# Designing a minibinder for the ribonuclease P protein

Let's begin with the surface our binder covers: an exposed strand edge and a hydrophobic patch, ringed by lysines and arginines. It belongs to the ribonuclease P protein component from Psychroflexus. Nothing here comes from measurement; every structure and every outcome is predicted.

Here is the target: MLKPLFTYQNKEKLKSRKIIKYIFEEGKSIKTYPLLIRYVESELEYQQVGVSVSKRNFKKAVDRNRIKRQLREAYRLHKSQILDKNKSYSVMILYIGKTHLESEKIHKVMHTLLNDIK

And here is our starting minibinder, 88 residues long: GEEEIVELAEKQSAIIQKILDENPSDELLDALVEQMAENLESFAREKGFDLDIKLDLAEDDDGNYYILVEINDENVYIFPIFFKGSDQ

Modelled complex:
């Protein structure tokens, strides 16, 4: 394998404002509380993903950074659900929950949502 | 109804983007989103729309923000705000 299945490389980070605008203008949303995913099919040879967390529900940056780490970890461990679809996607993952959840629960929701991407 | 709220939300988010392009501030962004929530609710009430409107603001790793407009605990409409912080 040229890449480990469980890594999150810099090129896989969703950074382009143009692509982000396109995701939200033209993409699809899927939601299973406390996560929401907005995504588009892309022409890239790799997946792109961004993570975001509610500022209103988590006013302290340390709490938001903890949740972002949980989202990135869950994505890394479950991203095979996207890879097996034989397509590339640009994906924004949003934590819309009002409280912290255990990583195990976040992993279950992430697995479900990534599998539901079409 | 819901479409008119979404159209107003899009216009309000564009105004917020312009304001923040000139004066980037987390406190200003929070205040503008609070005002946006009040504007959408007031508009719905004035038009007689029976809608439950909730706003939230999410941030990503790169200093971008996403205004979330949830209607009736169902549909979530998302408006990105590109913001690099006060040192930009």
């Amino acid at each position: 394998m040229l890449k480990p299945l469980f890594t999150y490389q810099n090129k896989e980070k969703l950074k382009s404002r143009k692509i982000i605008k396109y995701i939200f203008e033209e993409g699809k949303s899927i939601k299973t509380y406390p996560l929401l995913i907005r995504y588009v099919e892309s022409e890239l040879e790799y997946q792109q993903v961004g993570v975001s967390v509610s500022k209103r529900n988590f006013k302290k940056a340390v709490d938001r950074n903890r949740i972002k780490r949980q989202l990135r970890e869950a994505y890394r461990l479950h991203k095979s659900q996207i890879l097996d679809k034989n397509k590339s996607y640009s994906v924004m993952i949003l934590y819309i929950g009002k409280t912290h959840l255990e990583s195990e629960k976040i992993h279950k929701v992430m697995h479900t949502l990534l599998n539901d991407i079409k | 109804g819901e479409e008119e709220i979404v159209e107003l939300a899009e216009k309000q988010s564009a105004i917020i983007q312009k304001i923040l392009d000139e004066n980037p501030s987390d406190e200003l962004l929070d205040a503008l989103v609070e005002q946006m929530a009040e504007n959408l609710e007031s508009f719905a009430r004035e038009k007689g729309f029976d809608l439950d409107i909730k706003l939230d603001l999410a941030e990503d790793d790169d200093g971008n923000y996403y205004i979330l407009v949830e209607i009736n605990d169902e549909n979530v409409y998302i408006f990105p705000i590109f913001f690099k912080g006060s040192d930009q």

The binder's first strand runs alongside target V53 and K55, backbone to backbone. Its second and third strands cover target I20, F24, L36, M92 and L94, while its second helix offers acidic side chains to target K55 and R56. Each trial makes substitutions in the best design so far, which we'll call the parent sequence.

## Trial 1: D62Y/V76M

Binder D62, in a loop, grazes target L14 and K15, and V76, on the third strand, rests on target L36. When D62Y/V76M is introduced, the predicted complex is tighter, so both substitutions enter the parent sequence.

Y62 lies against target K13 and K15, while M76 keeps the valine's partner. The ring may suit the lysines' hydrocarbon stems, though either substitution could be responsible.

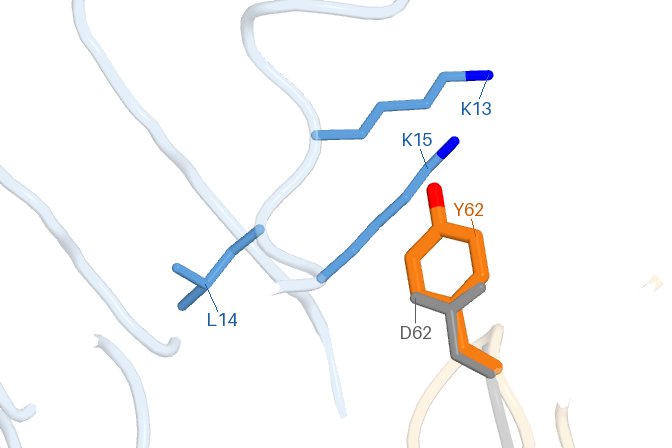
D62Y beside target K13, L14 and K15, with the old side chain gray, the new one orange and target residues blue. Throughout, dashed lines are the polar contacts of just the one model drawn; the text counts only contacts that most of the models share.

## Trial 2: Y62W/L68V

Now we enlarge that ring beside target K13 and K15, and shorten second-strand L68, which skims target L94 and I96. The binder with Y62W/L68V is predicted to be a comparable hit, and the parent sequence stays.

W62 keeps both lysines and hydrogen-bonds to the backbone of target L14, but binder E70 loses its salt bridge to target K31. Either ring seems acceptable here.

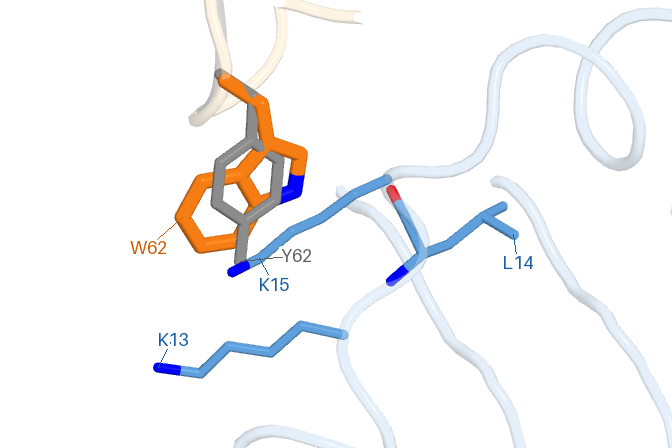
Y62W with target K13, L14 and K15.

## Trial 3: D30K/V33Q

On the binder's second helix, D30 forms a salt bridge with target K55, and V33 brushes target R56. Under D30K/V33Q, predicted binding is essentially unaffected, and we keep neither substitution.

Neither new residue holds a steady contact. Since even charge reversal is tolerated, that bridge probably contributes little.

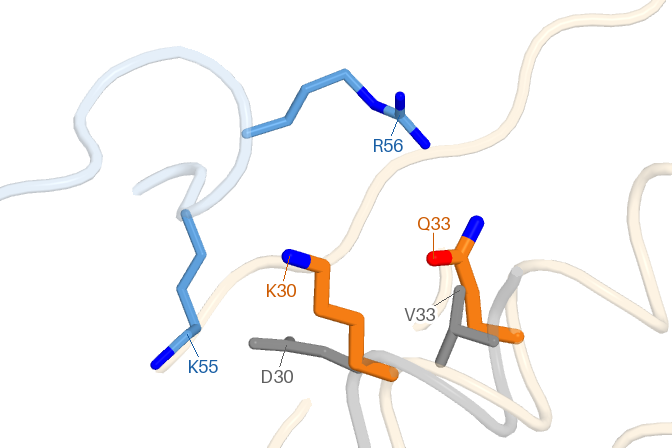
D30K/V33Q with target K55 and R56.

## Trial 4: E34P/N64F

On the same helix, E34 pairs with target R56, while second-strand N64 just reaches target I20. When E34P/N64F is introduced, the modelled complex is weaker.

F64 finds target R17, but the salt bridge is gone, and binder D60 and Y66 slip off target S52. Proline removes the charge and may also distort the helix, although we can't clear the phenylalanine of blame.

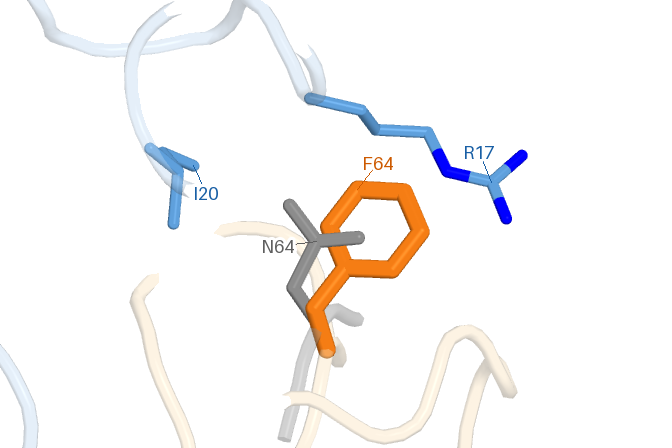
N64F with target R17 and I20.

## Trial 5: D60V/Y66V

First-strand D60 touches target S52, and its backbone hydrogen-bonds to target K68. Second-strand Y66 spans target I20, F24, S52 and M92. The binder with D60V/Y66V is a weaker predicted hit than the parent sequence.

V60 keeps the backbone bond and meets target M92, but V66 reaches only target F24. Valine may be too short for this patch.

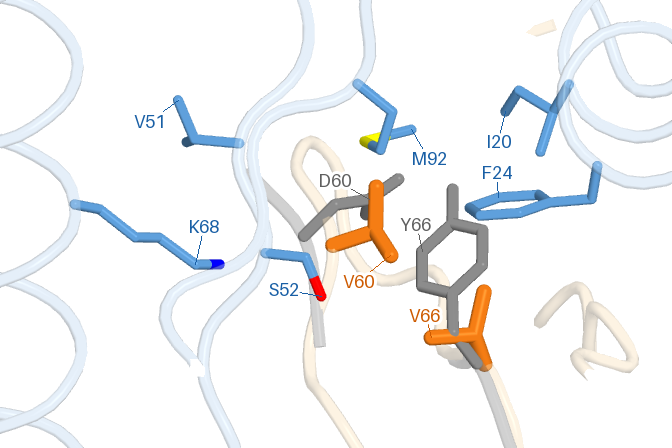
D60V/Y66V with target I20, F24, S52, K68 and M92.

## Trial 6: D30G/E59Q

Binder D30, remember, pairs with target K55. First-strand E59 bonds backbone to backbone with target V53 and forms salt bridges with target R64 and K68. Under D30G/E59Q, predicted binding is far worse.

G30 makes no steady contact. Q59 keeps the backbone bond and leans on target K55, but loses its bridges. Because D30 was replaceable earlier, I suspect the missing charge at 59, though glycine could also loosen the helix.

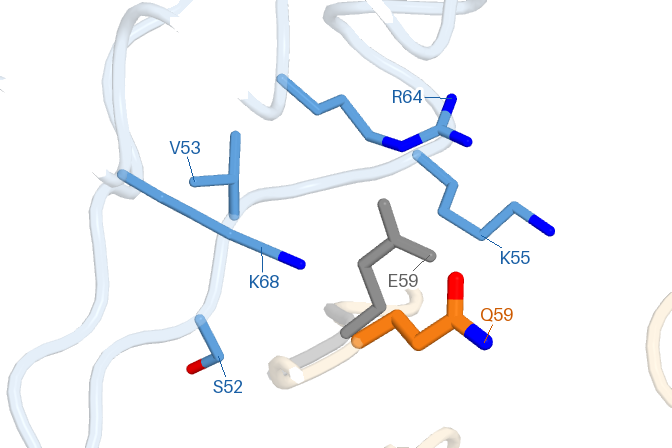
E59Q with target V53, K55, R64 and K68.

## Trial 7: L57Q/F82Q

First-strand L57 pairs its backbone with target K55, and loop residue F82 covers target R17, I20 and K21. When L57Q/F82Q is introduced, the computed complex is far weaker.

Q57 preserves the pairing. Q82 hydrogen-bonds to the target backbone at K15 and R17 but leaves I20 and K21, and binder K54 ends up near the like-charged target K98. The new polar contacts apparently can't make up for the hydrophobic side chains removed.

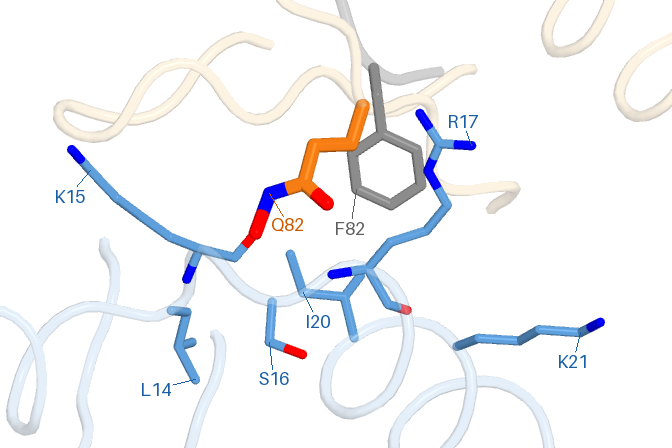
F82Q with target K15, R17, I20 and K21.

## Trial 8: Y65F/M76K

Second-strand Y65 lies against target K55, and binder M76 against target L36. The binder with Y65F/M76K is predicted to be a weaker hit than the parent sequence.

Both contacts survive, while binder E70 loses its bridge to target K31. That also happens in neutral trials, so the contacts explain little. Perhaps this basic surface disfavors another lysine, or the tyrosine hydroxyl matters.

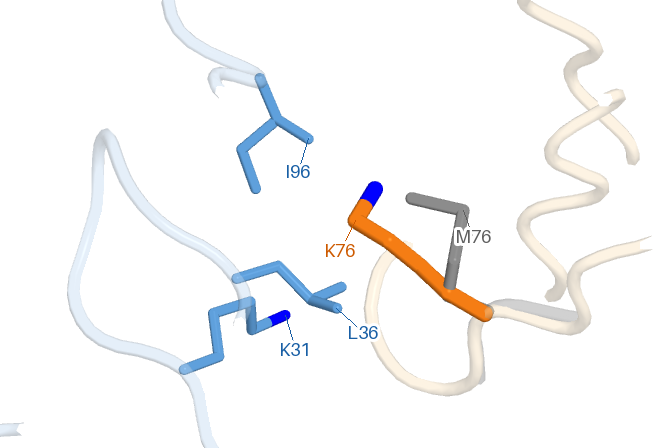
M76K with target K31, L36 and I96.

## Trial 9: Y66M/F82G

Here we remove two binder rings: Y66 from target I20, F24, S52 and M92, and F82 from target R17, I20 and K21. Under Y66M/F82G, modelled binding is about the same, so the parent sequence stands.

M66 retains target F24 and M92, and G82 has no steady partner. Binder F83 now meets target R17, and binder L68 settles on target L94, which may compensate.

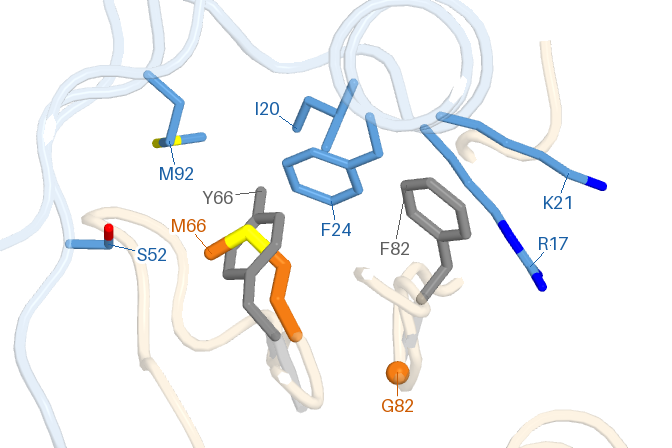
Y66M/F82G with target R17, I20, K21, F24 and M92.

## Trial 10: E70H/F83L

Second-strand E70 bridges to target K31, while loop residue F83 has no lasting contact. When E70H/F83L is introduced, the predicted complex is essentially no different, and neither substitution is kept.

Neither H70 nor L83 engages the target steadily, suggesting that this salt bridge is dispensable too.

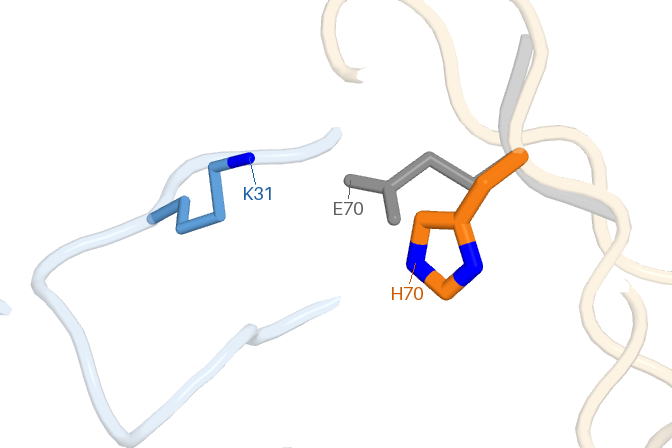
E70H with target K31.

## Trial 11: E59T/Y66M

We return to binder E59, paired with target R64 and K68, and binder Y66, on the patch around target F24. The binder with E59T/Y66M is a weaker computed hit than the parent sequence.

T59 keeps the backbone pairing and hydrogen-bonds to target K68, but forms no salt bridge. M66 covers target F24, S52 and M92. Methionine was tolerated in trial 9, so the lost charge is again the likelier cause.

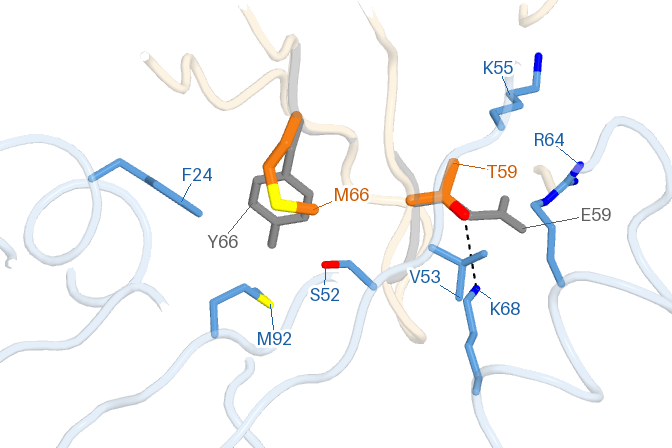
E59T/Y66M with target F24, V53, R64, K68 and M92.

## Trial 12: D26P/Y66L

D26, on the binder's second helix, only grazes target K55; binder Y66 still spans target I20, F24, S52 and M92. Under D26P/Y66L, predicted binding is better, and this becomes the parent sequence.

L66 nestles against target F24 and L94, while P26 makes no steady contact. Leucine may fit this hydrophobic patch better, or proline may steady the start of its helix; we can't separate the two.

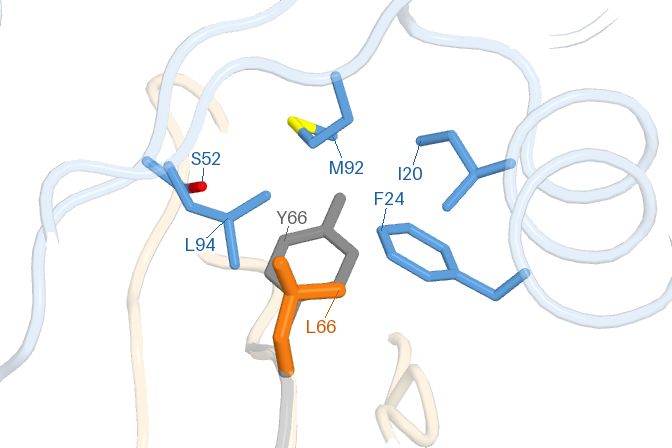
Y66L with target I20, F24, S52, M92 and L94.

## Trial 13: D60N/D61N

The backbone of binder D60 bonds to target K68, and D61, in the adjoining loop, forms a salt bridge with target R72. When D60N/D61N is introduced, the modelled complex is far weaker.

N60 keeps its bond, while N61 trades the bridge for hydrogen bonds with target V51. These amides are nearly the same shape as the acids, which points to negative charge as the missing ingredient.

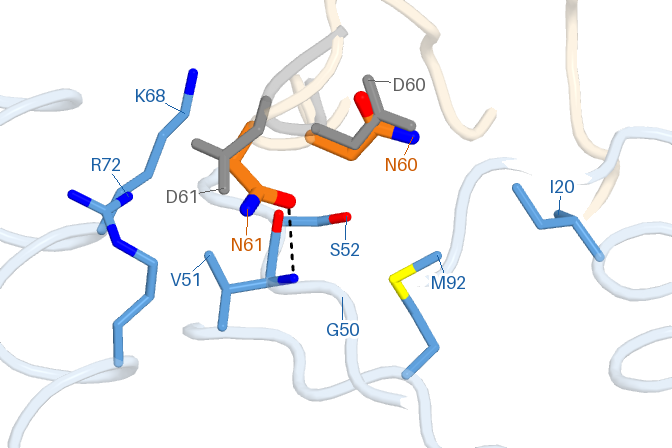
D60N/D61N with target V51, K68 and R72.

## Trial 14: D56S/L66H

First-strand D56 hydrogen-bonds to target S54 and holds target R56 by both backbone and charge. Binder L66 sits on target F24 and L94. The binder with D56S/L66H is predicted to be a far weaker hit.

S56 scarcely reaches target R56, and H66 contacts target F24 and M92. Losing the polar network and putting a polar ring on a hydrophobic patch could both be costly.

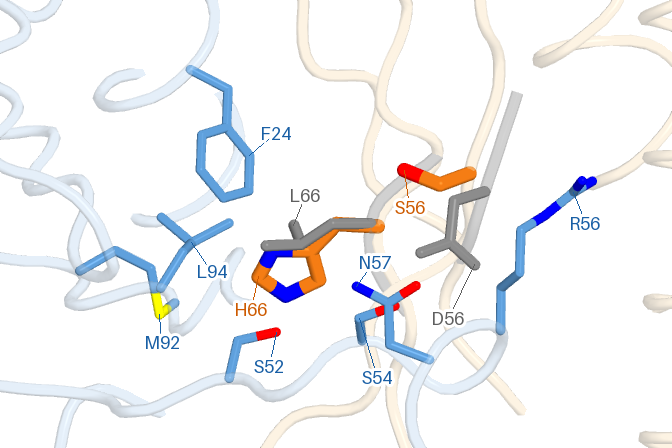
D56S/L66H with target F24, S54, R56, M92 and L94.

## Trial 15: A58L/M76N

First-strand A58 makes only glancing contact with target S52 through K55, and binder M76 rests on target L36. Under A58L/M76N, computed binding is better, and both substitutions join the parent sequence.

L58 presses against target S52, V53, S54 and L94, while N76 stays on target L36. Binder L66 gains target M92, and binder E70 regains target K31. Leucine plausibly fills space that alanine left open, though asparagine may contribute.

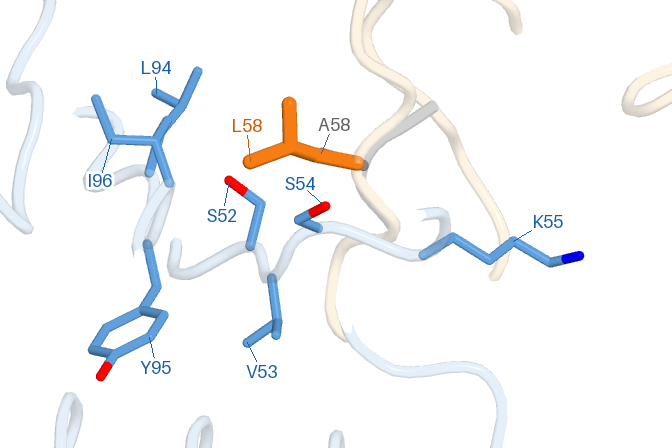
A58L with target S52, V53, S54 and L94.

## Trial 16: D30L/L57Y

Binder D30 bridges to target K55; binder L57 pairs with that lysine's backbone and touches target R56. When D30L/L57Y is introduced, the predicted complex is about as tight as before, so the parent sequence stays.

L30 gives up the bridge, while Y57 keeps the pairing and lies along both target residues. A backbone bond can presumably accommodate different side chains.

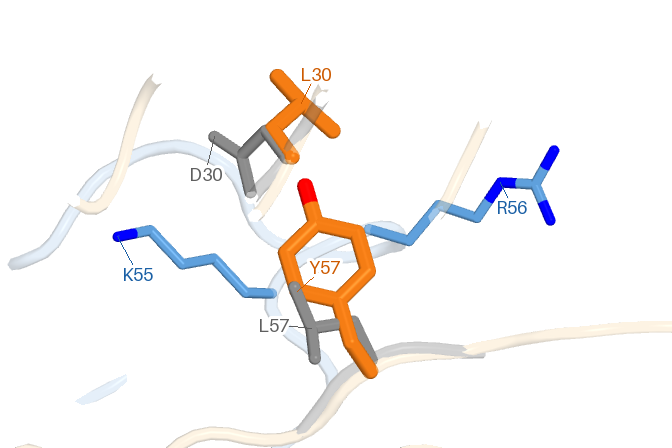
D30L/L57Y with target K55 and R56.

## Trial 17: L58A/F82L

Binder L58 sits against target S52, V53, S54 and L94, and binder F82 against target R17, I20 and K21. The binder with L58A/F82L is a far weaker predicted hit than the parent sequence.

L82 keeps the phenylalanine's partners, whereas A58 hardly reaches the target strand. Alongside trial 15, this suggests that bulk at 58 matters, although neither trial isolates it.

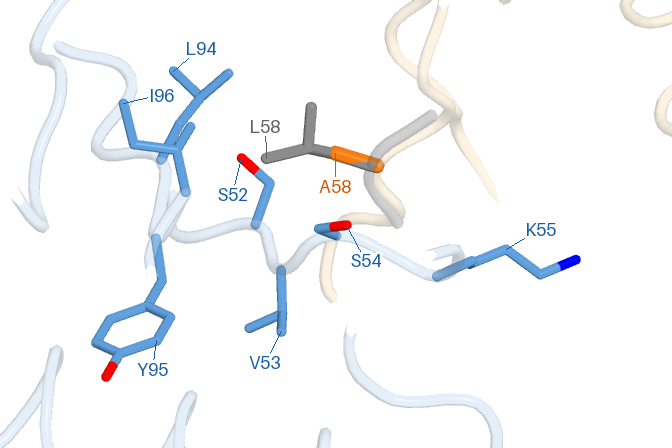
L58A with target S52, V53, S54 and L94.

## Trial 18: E59D/I78R

Binder E59 engages target V53, R64 and K68, and third-strand I78 rests on target F24. Under E59D/I78R, predicted binding is far worse.

The binder can't be placed reliably, so we have no new contacts to interpret. Aspartate may be too short for the bridges, and arginine may suit the hydrophobic patch poorly, but both ideas are conjecture.

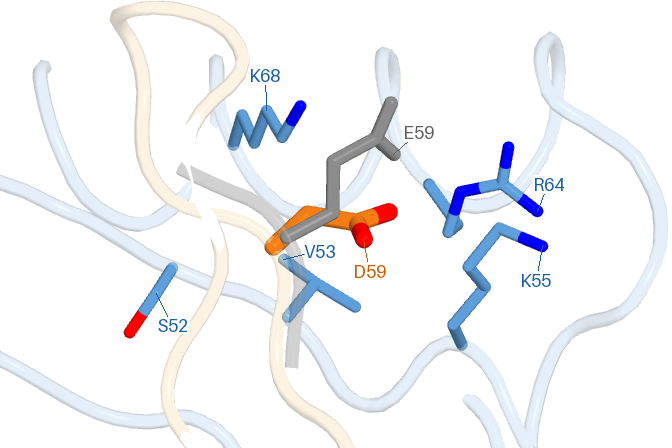
E59D laid onto the parent sequence's pose, with target V53, R64 and K68.

## The resulting design

Our best design is the one from trial 15, carrying D26P/A58L/D62Y/Y66L/V76N relative to the start. It is predicted to bind far better than the starting minibinder, with a confidently modelled interface.

Here is its sequence: GEEEIVELAEKQSAIIQKILDENPSPELLDALVEQMAENLESFAREKGFDLDIKLDLLEDDYGNYLILVEINDENNYIFPIFFKGSDQ

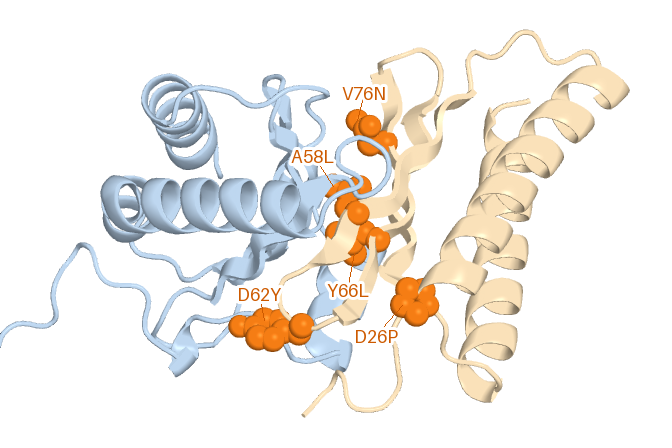
The whole final complex, with the target pale blue, the binder pale orange and side chains that differ from the start as orange spheres.

## What this target wants from a binder

So what do the predictions favor, remembering that every substitution came with a partner? First, they favor a strand paired with the target's edge through binder positions 57 and 59, with acids along it: aspartate at 56 for target S54, glutamate at 59 for target R64 and K68, and aspartates at 60 and 61 near target K68 and R72.

Second, they favor well-fitted hydrophobic side chains on the binder: leucine at 58 against the target strand, leucine at 66 and isoleucine at 78 on target F24, and an aromatic ring at 62 along target K13 and K15. Binder F82 covers the target helix around I20, though its loss can apparently be offset. The salt bridges from binder positions 30 and 70 look optional.

Finally, the predictions argue against neutralizing the binder's central acids, shrinking 58, or placing valine or histidine at 66. They also counsel caution with proline at 34, glutamines at 57 and 82 together, and positive charge at 76 or 78.